Q: The target is a Clostridium phosphoesterase, with this sequence: MKIAIVSDSHGDLYNLDRAIESLDNIDKIIHLGDHYEDIISLNKKYNRDIIYVAGNNDWDRGDSSLKERLIDIEGLKIFLSHGHRYGIHYGIDKLYYRAKELNADVVLFGHTHRQFYELYDGITFFNPGSIAYPRDIGPGFGLIDINQGEFTIFPMRMQSV

The starting minibinder is: SSLRRRLDDLERSIDSMESPKLEKLKAALQGELAKLKERVSAGKGSSPRQLRRAMRQIIQKMMAIRQKEAEAAEEAEQ

Co-folded model of the target and the binder:
């Protein structure tokens, strides 16, 4: 199972499209918030299974399930949160305690516009960064490859040429 | 194969790092990736699980270097 991971697209359909099109044979797309409607719009052409959460700049459409989600893919428990409700600018501590409560294996988050990868206390934390407005070295996204309960997260960057 | 494509993606990602202060760490990581690519080409002595574990270790090291690059860039702006 191959899943594209994107966040903080903020209306940049061009970069979002380039990121998704650079990946072969993806089964799902996860958007971690701050303009999740961008992936809904583009998915009209991809026709993939999409999963999303609302960021601090999104309207949640009255759907409280968009605040955060726990999903199960091939026995892997993946916690999705934009991160803004957990003070993620000050570190991962609050997000970690929530992940422990949920027995998550993987935490995917956004908000900071900085790509982040850490294995902490048996839980893998990944932020793909922003596809539109990076606050680190450049536009970021990710791919998770899930195989029989094992997973590998590939942090990725937009290539300039 | 899928594994080969992931190794090529990882190589491009490592090669794109451009920090003079971290050049030795980058070169060491490029060497580790080259050895992993040789293991894949040889086609024996390693299971798919072992190869994926090795890839995860390289990815973890790459991300540690990139986080050091980000810290260095922030200090230069002060």
């Amino acid at each position: 199972m191959k899943i594209a991971i994107v966040s903080d697209s903020h209306g940049d359909l061009y970069n979002l499209d380039r990121a998704i099109e650079s990946l072969d044979n993806i089964d799902k797309i996860i958007h971690l918030g701050d303009h999740y409607e961008d992936i809904i719009s583009l998915n009209k052409k991809y026709n993939r299974d999409i999963i999303y959460v609302a960021g601090n700049n999104d309207w949640d459409r009255g759907d409280s399930s968009l605040k955060e989600r726990l999903i199960d893919i091939e026995g892997l428990k993946i916690f999705l949160s934009h991160g803004h409700r957990y003070g993620i600018h000050y570190g991962i501590d609050k997000l970690y305690y929530r992940a422990k409560e949920l027995n998550a294996d993987v935490v995917l988050f956004g908000h900071t516009h900085r790509q982040f990868y850490e294995l902490y206390d048996g839980i893998t934390f990944f932020n793909p960064g922003s596809i539109a407005y990076p606050r680190d070295i450049g536009p970021g996204f990710g791919l998770i490859d899930i195989n029989q309960g094992e997973f590998t997260i590939f942090p990725m960057r937009m290539q300039s040429v | 194969s899928s594994l080969r494509r992931r190794l090529d993606d990882l190589e491009r990602s490592i090669d794109s790092m451009e920090s003079p202060k971290l050049e030795k760490l980058k070169a060491a990581l490029q060497g580790e990736l080259a050895k992993l690519k040789e293991r894949v080409s040889a086609g024996k002595g390693s299971s798919p699980r072992q190869l994926r574990r090795a890839m995860r270790q390289i990815i973890q090291k790459m991300m540690a270097i990139r986080q050091k690059e980000a810290e260095a860039a922030e200090e230069a702006e002060q």

A: Everything said here about structures and binding is predicted by computation, not measured.

Q: What is your verdict on histidine in place of the binder's Arg5 and asparagine in place of Arg49: help, hindrance or neither?

A: A predicted hindrance. Arg5, on helix 1, forms a salt bridge with the target's Asp24, and Arg49, on helix 3, forms one with its Glu150. The shorter, largely uncharged replacements probably cannot sustain these pairings, though no reliable pose emerges to confirm that.

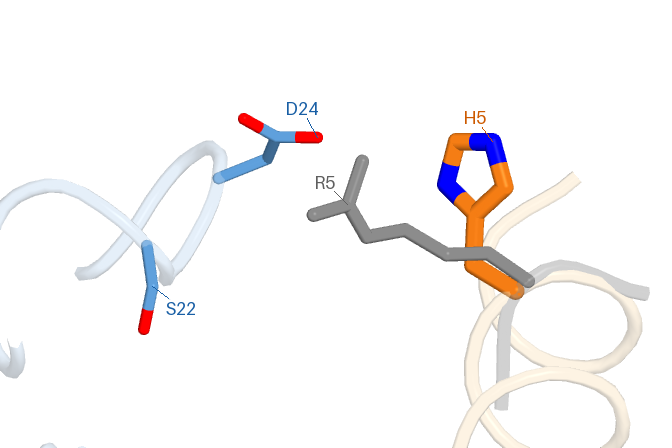
Histidine in place of Arg5 near the target's Ser22 and Asp24, with old side chains gray, new ones orange and target residues blue. Throughout, dashed lines are the polar contacts of just the one model drawn; the text counts only contacts that most of the models share.

Q: Does histidine in place of Arg5, with leucine in place of Gln60, make a weaker or stronger partner?

A: Much weaker, the predictions suggest. Gln60, on helix 3, rests against the target's Tyr117. Leucine removes its polar tip while histidine again endangers the Asp24 bridge. The binder's placement is uncertain, and either mutation could be responsible.

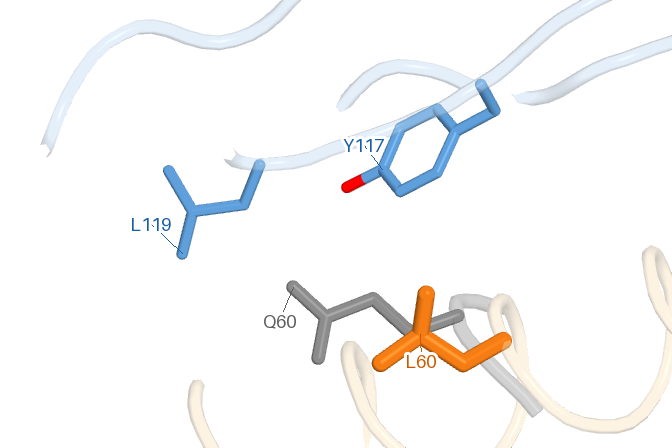
Leucine in place of Gln60, beside the target's Tyr117 and Leu119.

Q: Should I expect lysine in place of Arg5 and leucine in place of Met62 to leave binding intact?

A: Expect a change for the worse. Lysine keeps the charge that pairs with the target's Asp24, and leucine stays hydrophobic where helix 3 meets its Pro155. Shape may matter as well as chemistry, but the modelled complex is too doubtful to tell.

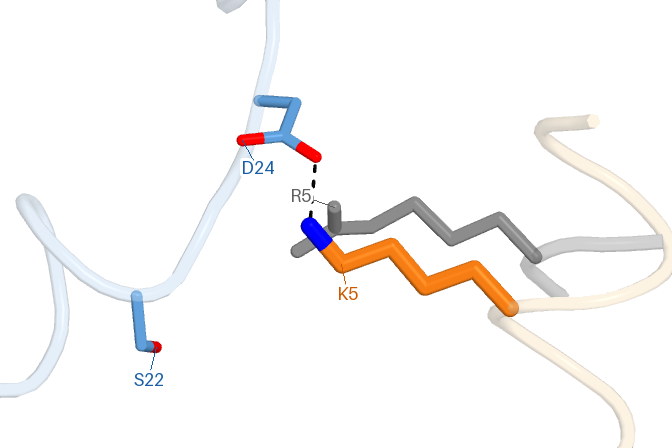
Lysine in place of Arg5, near the target's Ser22 and Asp24.

Q: What do glutamate in place of Arg6, lysine in place of Arg52 and threonine in place of Gln67 do to binding?

A: They greatly weaken predicted binding, leaving no dependable pose. Arg6 lies against the target's Leu143 and Phe154, near its like-charged Lys2. Glutamate might relieve that repulsion but has less length for packing. On helix 3, Arg52 pairs with the target's Glu150, while Gln67 only grazes its Phe116 and Tyr117.

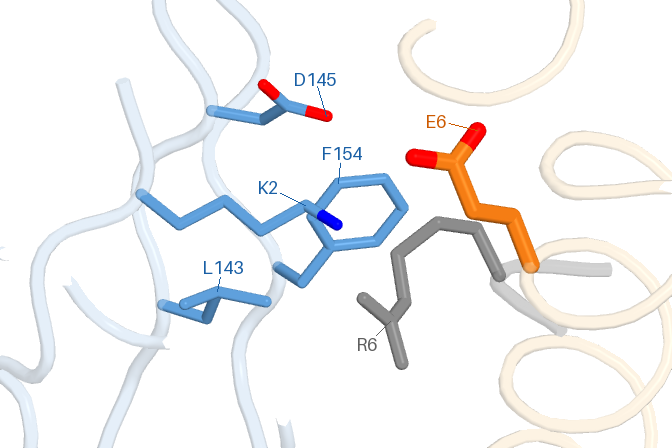
Glutamate in place of Arg6, overlaid on the earlier pose, with the target's Lys2, Leu143, Asp145 and Phe154.

Q: With lysine in place of Arg6 and valine in place of Ile59, is binding worse than the baseline's?

A: Yes, it is predicted to be worse. Ile59, on helix 3, sits against the target's Tyr117, Phe154 and Pro155. Smaller valine may underfill that hydrophobic patch, and lysine may cover Phe154 less well than Arg6. No trustworthy pose settles the matter.

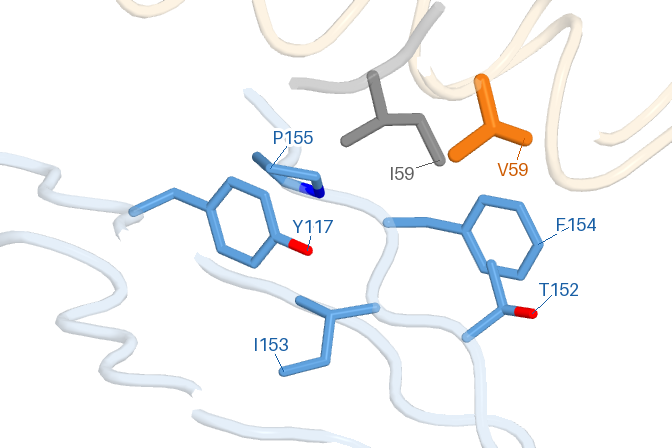
Valine in place of Ile59, among the target's Tyr117, Thr152, Ile153, Phe154 and Pro155.

Q: How is binding affected by histidine in place of Arg5, asparagine in place of Asp9 and glutamine in place of Arg12?

A: Negatively, in the prediction. On helix 1, Asp9 and Arg12 merely brush the target's Met156 and Gln159, respectively. Losing the bridge from Arg5 to the target's Asp24 is a plausible cause, although the new arrangement is unresolved.

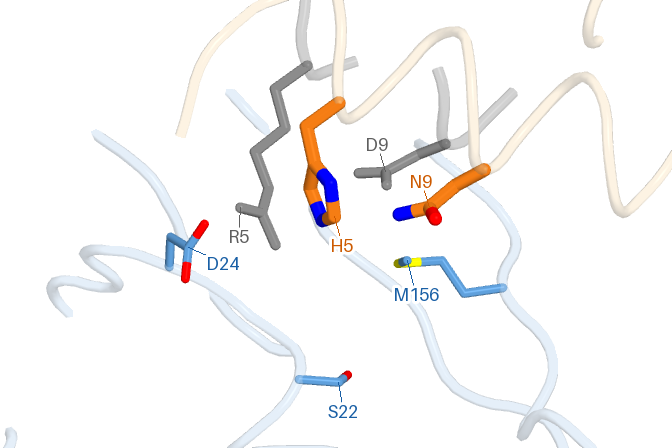
Histidine in place of Arg5 and asparagine in place of Asp9, with the target's Ser22, Asp24 and Met156.

Q: What is your verdict on lysine in place of Asp9, leucine in place of Arg12 and leucine in place of Arg66?

A: A large predicted hindrance, with no credible pose. Positions 9 and 12 have little contact to lose, and replacing Arg66 on helix 3 removes a positive charge near the target's Arg157. The old contacts do not explain this result.

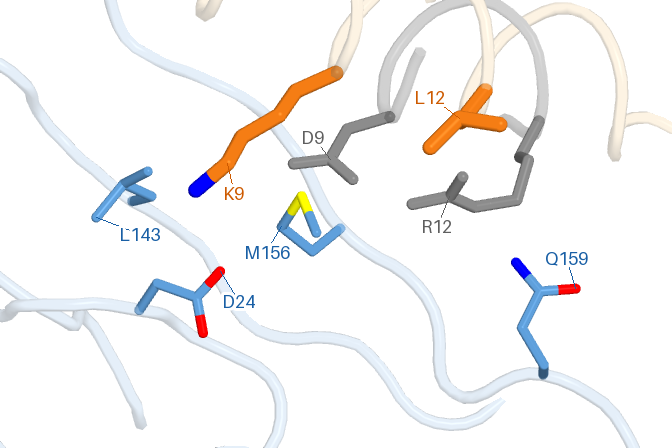
Lysine in place of Asp9 and leucine in place of Arg12, with the target's Asp24, Leu143, Met156 and Gln159.

Q: Does aspartate in place of Ser2, with lysine in place of Glu74, make a weaker or stronger partner?

A: Weaker, by prediction. Ser2, early in helix 1, skims the target's Lys2 and Asp145. Glu74, late in helix 3, forms a salt bridge with the target's Arg114, so reversing its charge could turn attraction into repulsion. The pose is too uncertain to check.

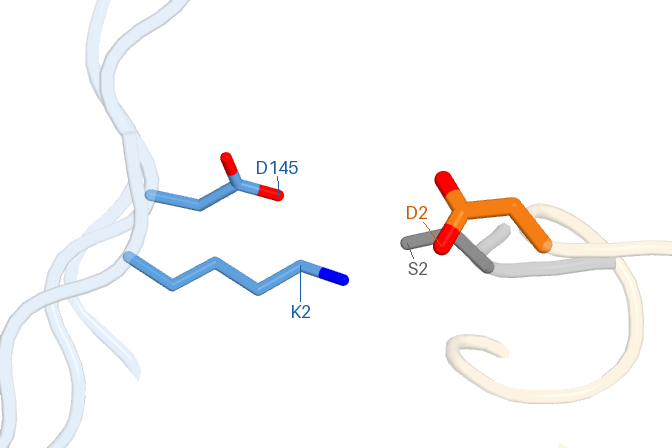
Aspartate in place of Ser2, overlaid on the earlier pose, near the target's Lys2 and Asp145.

Q: Should I expect valine in place of Gln60 and leucine in place of Glu69 to change binding?

A: Expect it to worsen. Glu69, on helix 3, hardly reaches the target's Ile137, whereas Gln60 leans on its Tyr117. Valine, like leucine earlier, may be a poor substitute for glutamine there, but neither is tried alone or yields a reliable pose.

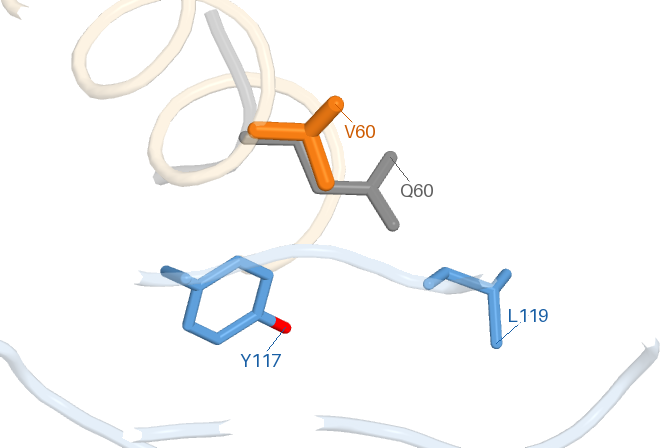
Valine in place of Gln60, beside the target's Tyr117 and Leu119.

Q: What do histidine in place of Arg52, glutamine in place of Arg56 and glutamine in place of Arg66 do to binding?

A: They strengthen predicted binding, and this design becomes the baseline. Position 52 trades its bridge to the target's Glu150 for light contact with Phe151 and Thr152. Position 56 goes from resting on the target's Thr152 to hydrogen bonding with Tyr117. Gln66 meets the target's Ile137 and hydrogen bonds to Arg157, plausibly replacing repulsion with attraction, though the credit is shared.

The binder also shifts: Arg5 loses the target's Asp24, while Arg6 pairs with the target's Asp145 and Asp9 with its Lys2.

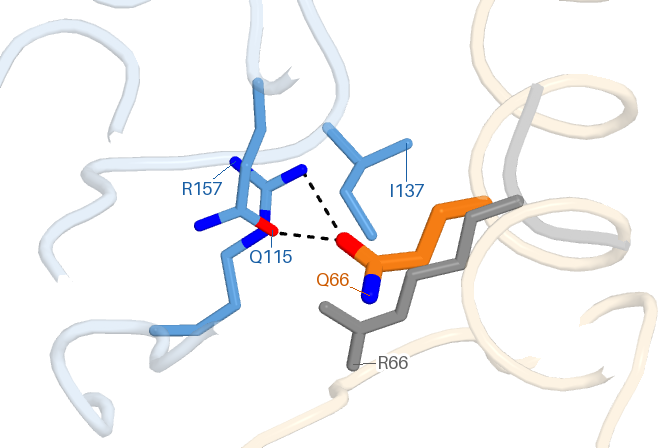
Glutamine in place of Arg66, with the target's Gln115, Ile137 and Arg157.

Q: With asparagine in place of Asp9 and glutamate in place of Ser16, is binding worse than the baseline's?

A: Yes, far worse in the prediction, with no dependable pose. Asparagine cannot keep Asp9's salt bridge to the target's Lys2. Ser16, on helix 1, hydrogen bonds to the backbone of the target's Arg157, where bulkier glutamate may fit poorly.

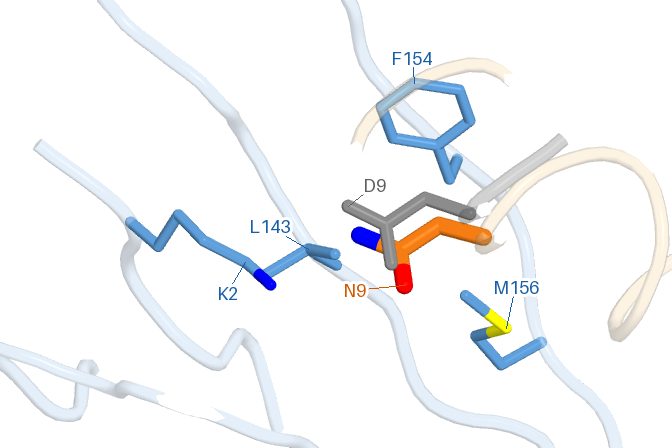
Asparagine in place of Asp9, overlaid on the earlier pose, with the target's Lys2, Leu143, Phe154 and Met156.

Q: How is binding affected by histidine in place of Arg6, isoleucine in place of Ser13 and phenylalanine in place of Met62?

A: Very negatively, as modelled. His6 hydrogen bonds to the target's Asp145 and Thr152 but gives up the Asp145 salt bridge. Ile13, on helix 1, meets the target's Phe154 and Met156 but cannot make serine's hydrogen bond to the Pro155 backbone. Phe62 keeps contact with Pro155. The binder moves, losing bridges to the target's Lys2 and Asp24, so the new contacts apparently fail to compensate.

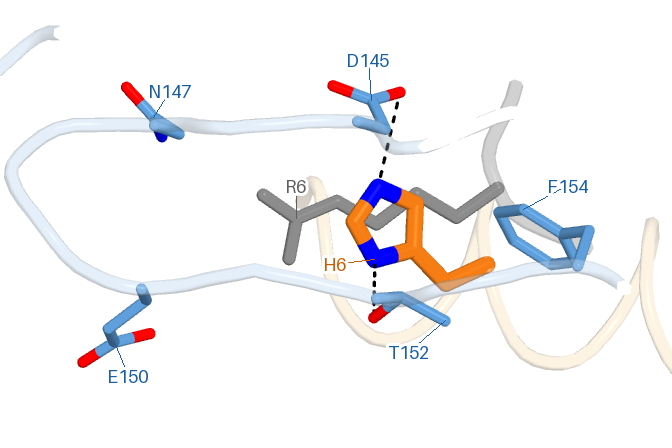
Histidine in place of Arg6, with the target's Asp145, Asn147, Glu150, Thr152 and Phe154.

Q: What is your verdict on glutamate in place of Arg5, alanine in place of Gln66 and arginine in place of Ala70?

A: A predicted hindrance. Arg5 has no steady partner in this baseline, and glutamate puts a negative charge near the target's Asp24. Ala66 loses the target's Ile137 and Arg157. Ala70, on helix 3, rests on the target's Asp136, which arginine only skims despite its opposite charge. The pose shifts too, and any of these could contribute.

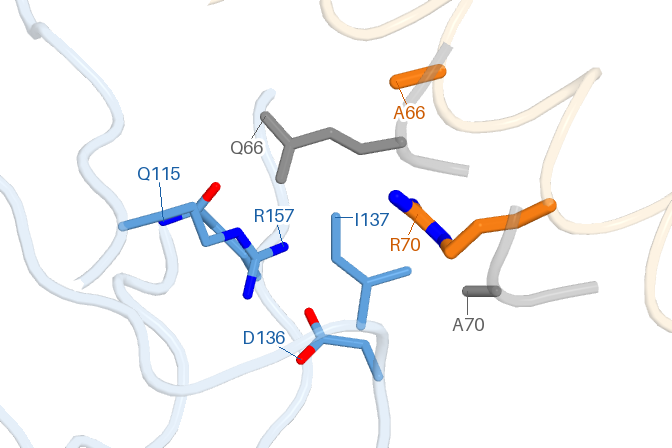
Arginine in place of Ala70 and alanine in place of Gln66, with the target's Gln115, Asp136, Ile137 and Arg157.

Q: Does asparagine in place of Asp9, with glutamate in place of Ala70, make a weaker or stronger partner?

A: Stronger, it appears from the predictions, and both mutations enter the baseline. Asn9 stays against the target's Leu143 and Phe154, giving up the Lys2 bridge but escaping the like charge of Asp145. Glu70 keeps contact with the target's Asp136 and takes over the Arg114 bridge from the binder's Glu74. Asn9 also appears in weaker designs, so its value may depend on its companions.

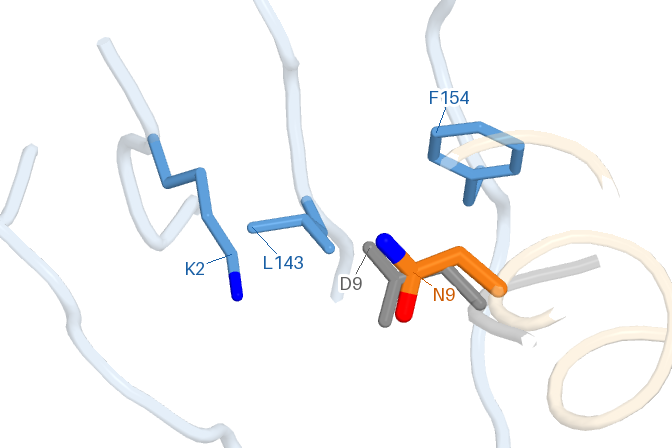
Asparagine in place of Asp9, with the target's Lys2, Leu143 and Phe154.

Q: Should I expect glutamine in place of Ser13 and threonine in place of Pro48 to change binding?

A: Expect a change for the better, giving a new baseline. Gln13 preserves the hydrogen bond to the backbone of the target's Pro155. Pro48, on helix 3, has no steady contact, whereas threonine reaches the target's Asn147 and Glu150, perhaps usefully extending the interface. As the binder shifts, Arg5 regains the target's Asp24 and Ser16 loses its bond to Arg157.

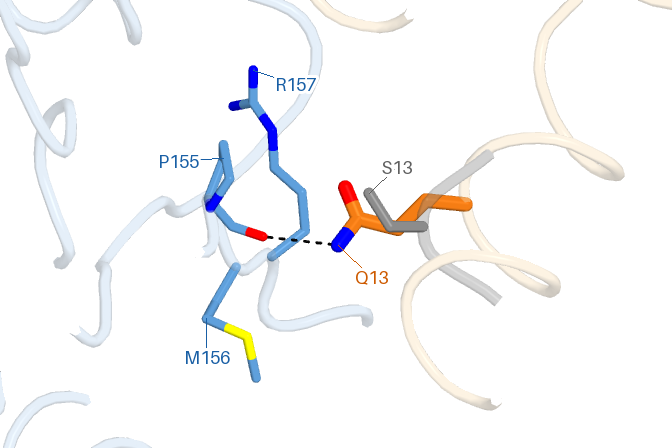
Glutamine in place of Ser13, the old binder overlaid on the new pose, with the target's Pro155, Met156 and Arg157.

Q: What do valine in place of Met62 and phenylalanine in place of Met63 do to binding?

A: They sharply weaken predicted binding. Val62 loses an already faint contact with the target's Pro155. Phe63, on helix 3, meets the same target residues as methionine: Gln115, Phe116, Tyr117 and Pro155. Yet the binder's Asn9, Leu10 and Gln13 lose contacts, suggesting that the rigid ring may disturb the fit of helix 1.

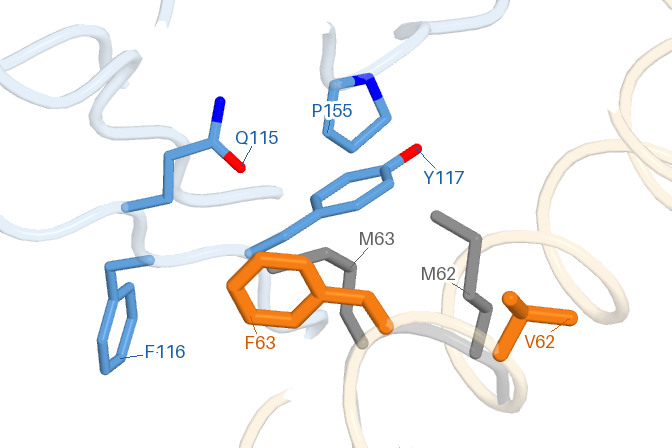
Phenylalanine in place of Met63 and valine in place of Met62, with the target's Gln115, Phe116, Tyr117 and Pro155.

Q: With methionine in place of Gln67 and phenylalanine in place of Glu70, is binding worse than the baseline's?

A: Yes, it is computed to be far worse. Met67 stays against the target's Phe116 but loses glutamine's hydrogen bond to the Tyr117 backbone. Glu70 now sits near the target's like-charged Asp136; phenylalanine removes that repulsion and lies against Arg114 and Asp136, but probably suits those charged neighbors poorly.

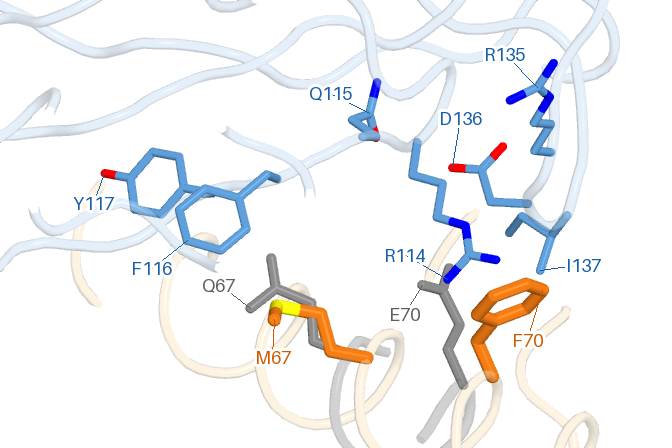
Phenylalanine in place of Glu70 and methionine in place of Gln67, with the target's Arg114 to Tyr117 and Arg135 to Ile137.

Q: Which design is best overall?

A: The one carrying Asn9, Gln13, Thr48, His52, Gln56, Gln66 and Glu70, with a confidently modelled interface and far better predicted binding than the start: SSLRRRLDNLERQIDSMESPKLEKLKAALQGELAKLKERVSAGKGSSTRQLHRAMQQIIQKMMAIQQKEEEAAEEAEQ

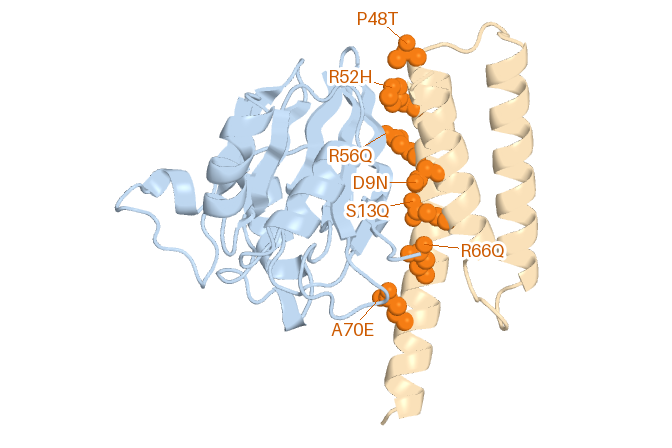
The final complex, with the target pale blue, the binder pale orange and side chains that differ from the start as orange spheres.

Q: What does this target want from a binder?

A: The predictions favor hydrophobic side chains from the binder's Leu10, Met55, Ile59 and Met63 over the target's strand residues Tyr117, Phe154 and Pro155, with Arg6 and Gln60 packing alongside.

Around that patch, they favor polar side chains that hydrogen bond to the target's backbone: Gln13 to Pro155, His52 to Thr152, Gln56 to Phe151 and Gln67 to Tyr117. The binder's Thr48 and Arg49 cover the target's Glu150, while Arg5 and Glu74 form outlying salt bridges with its Asp24 and Arg114.

They disfavor shrinking Ile59, an aromatic ring at 63, hydrophobic replacements at 13, 60, 66 or 67, and positive charge at 66 or 74. Because mutations always come in groups, each single-position preference remains an inference.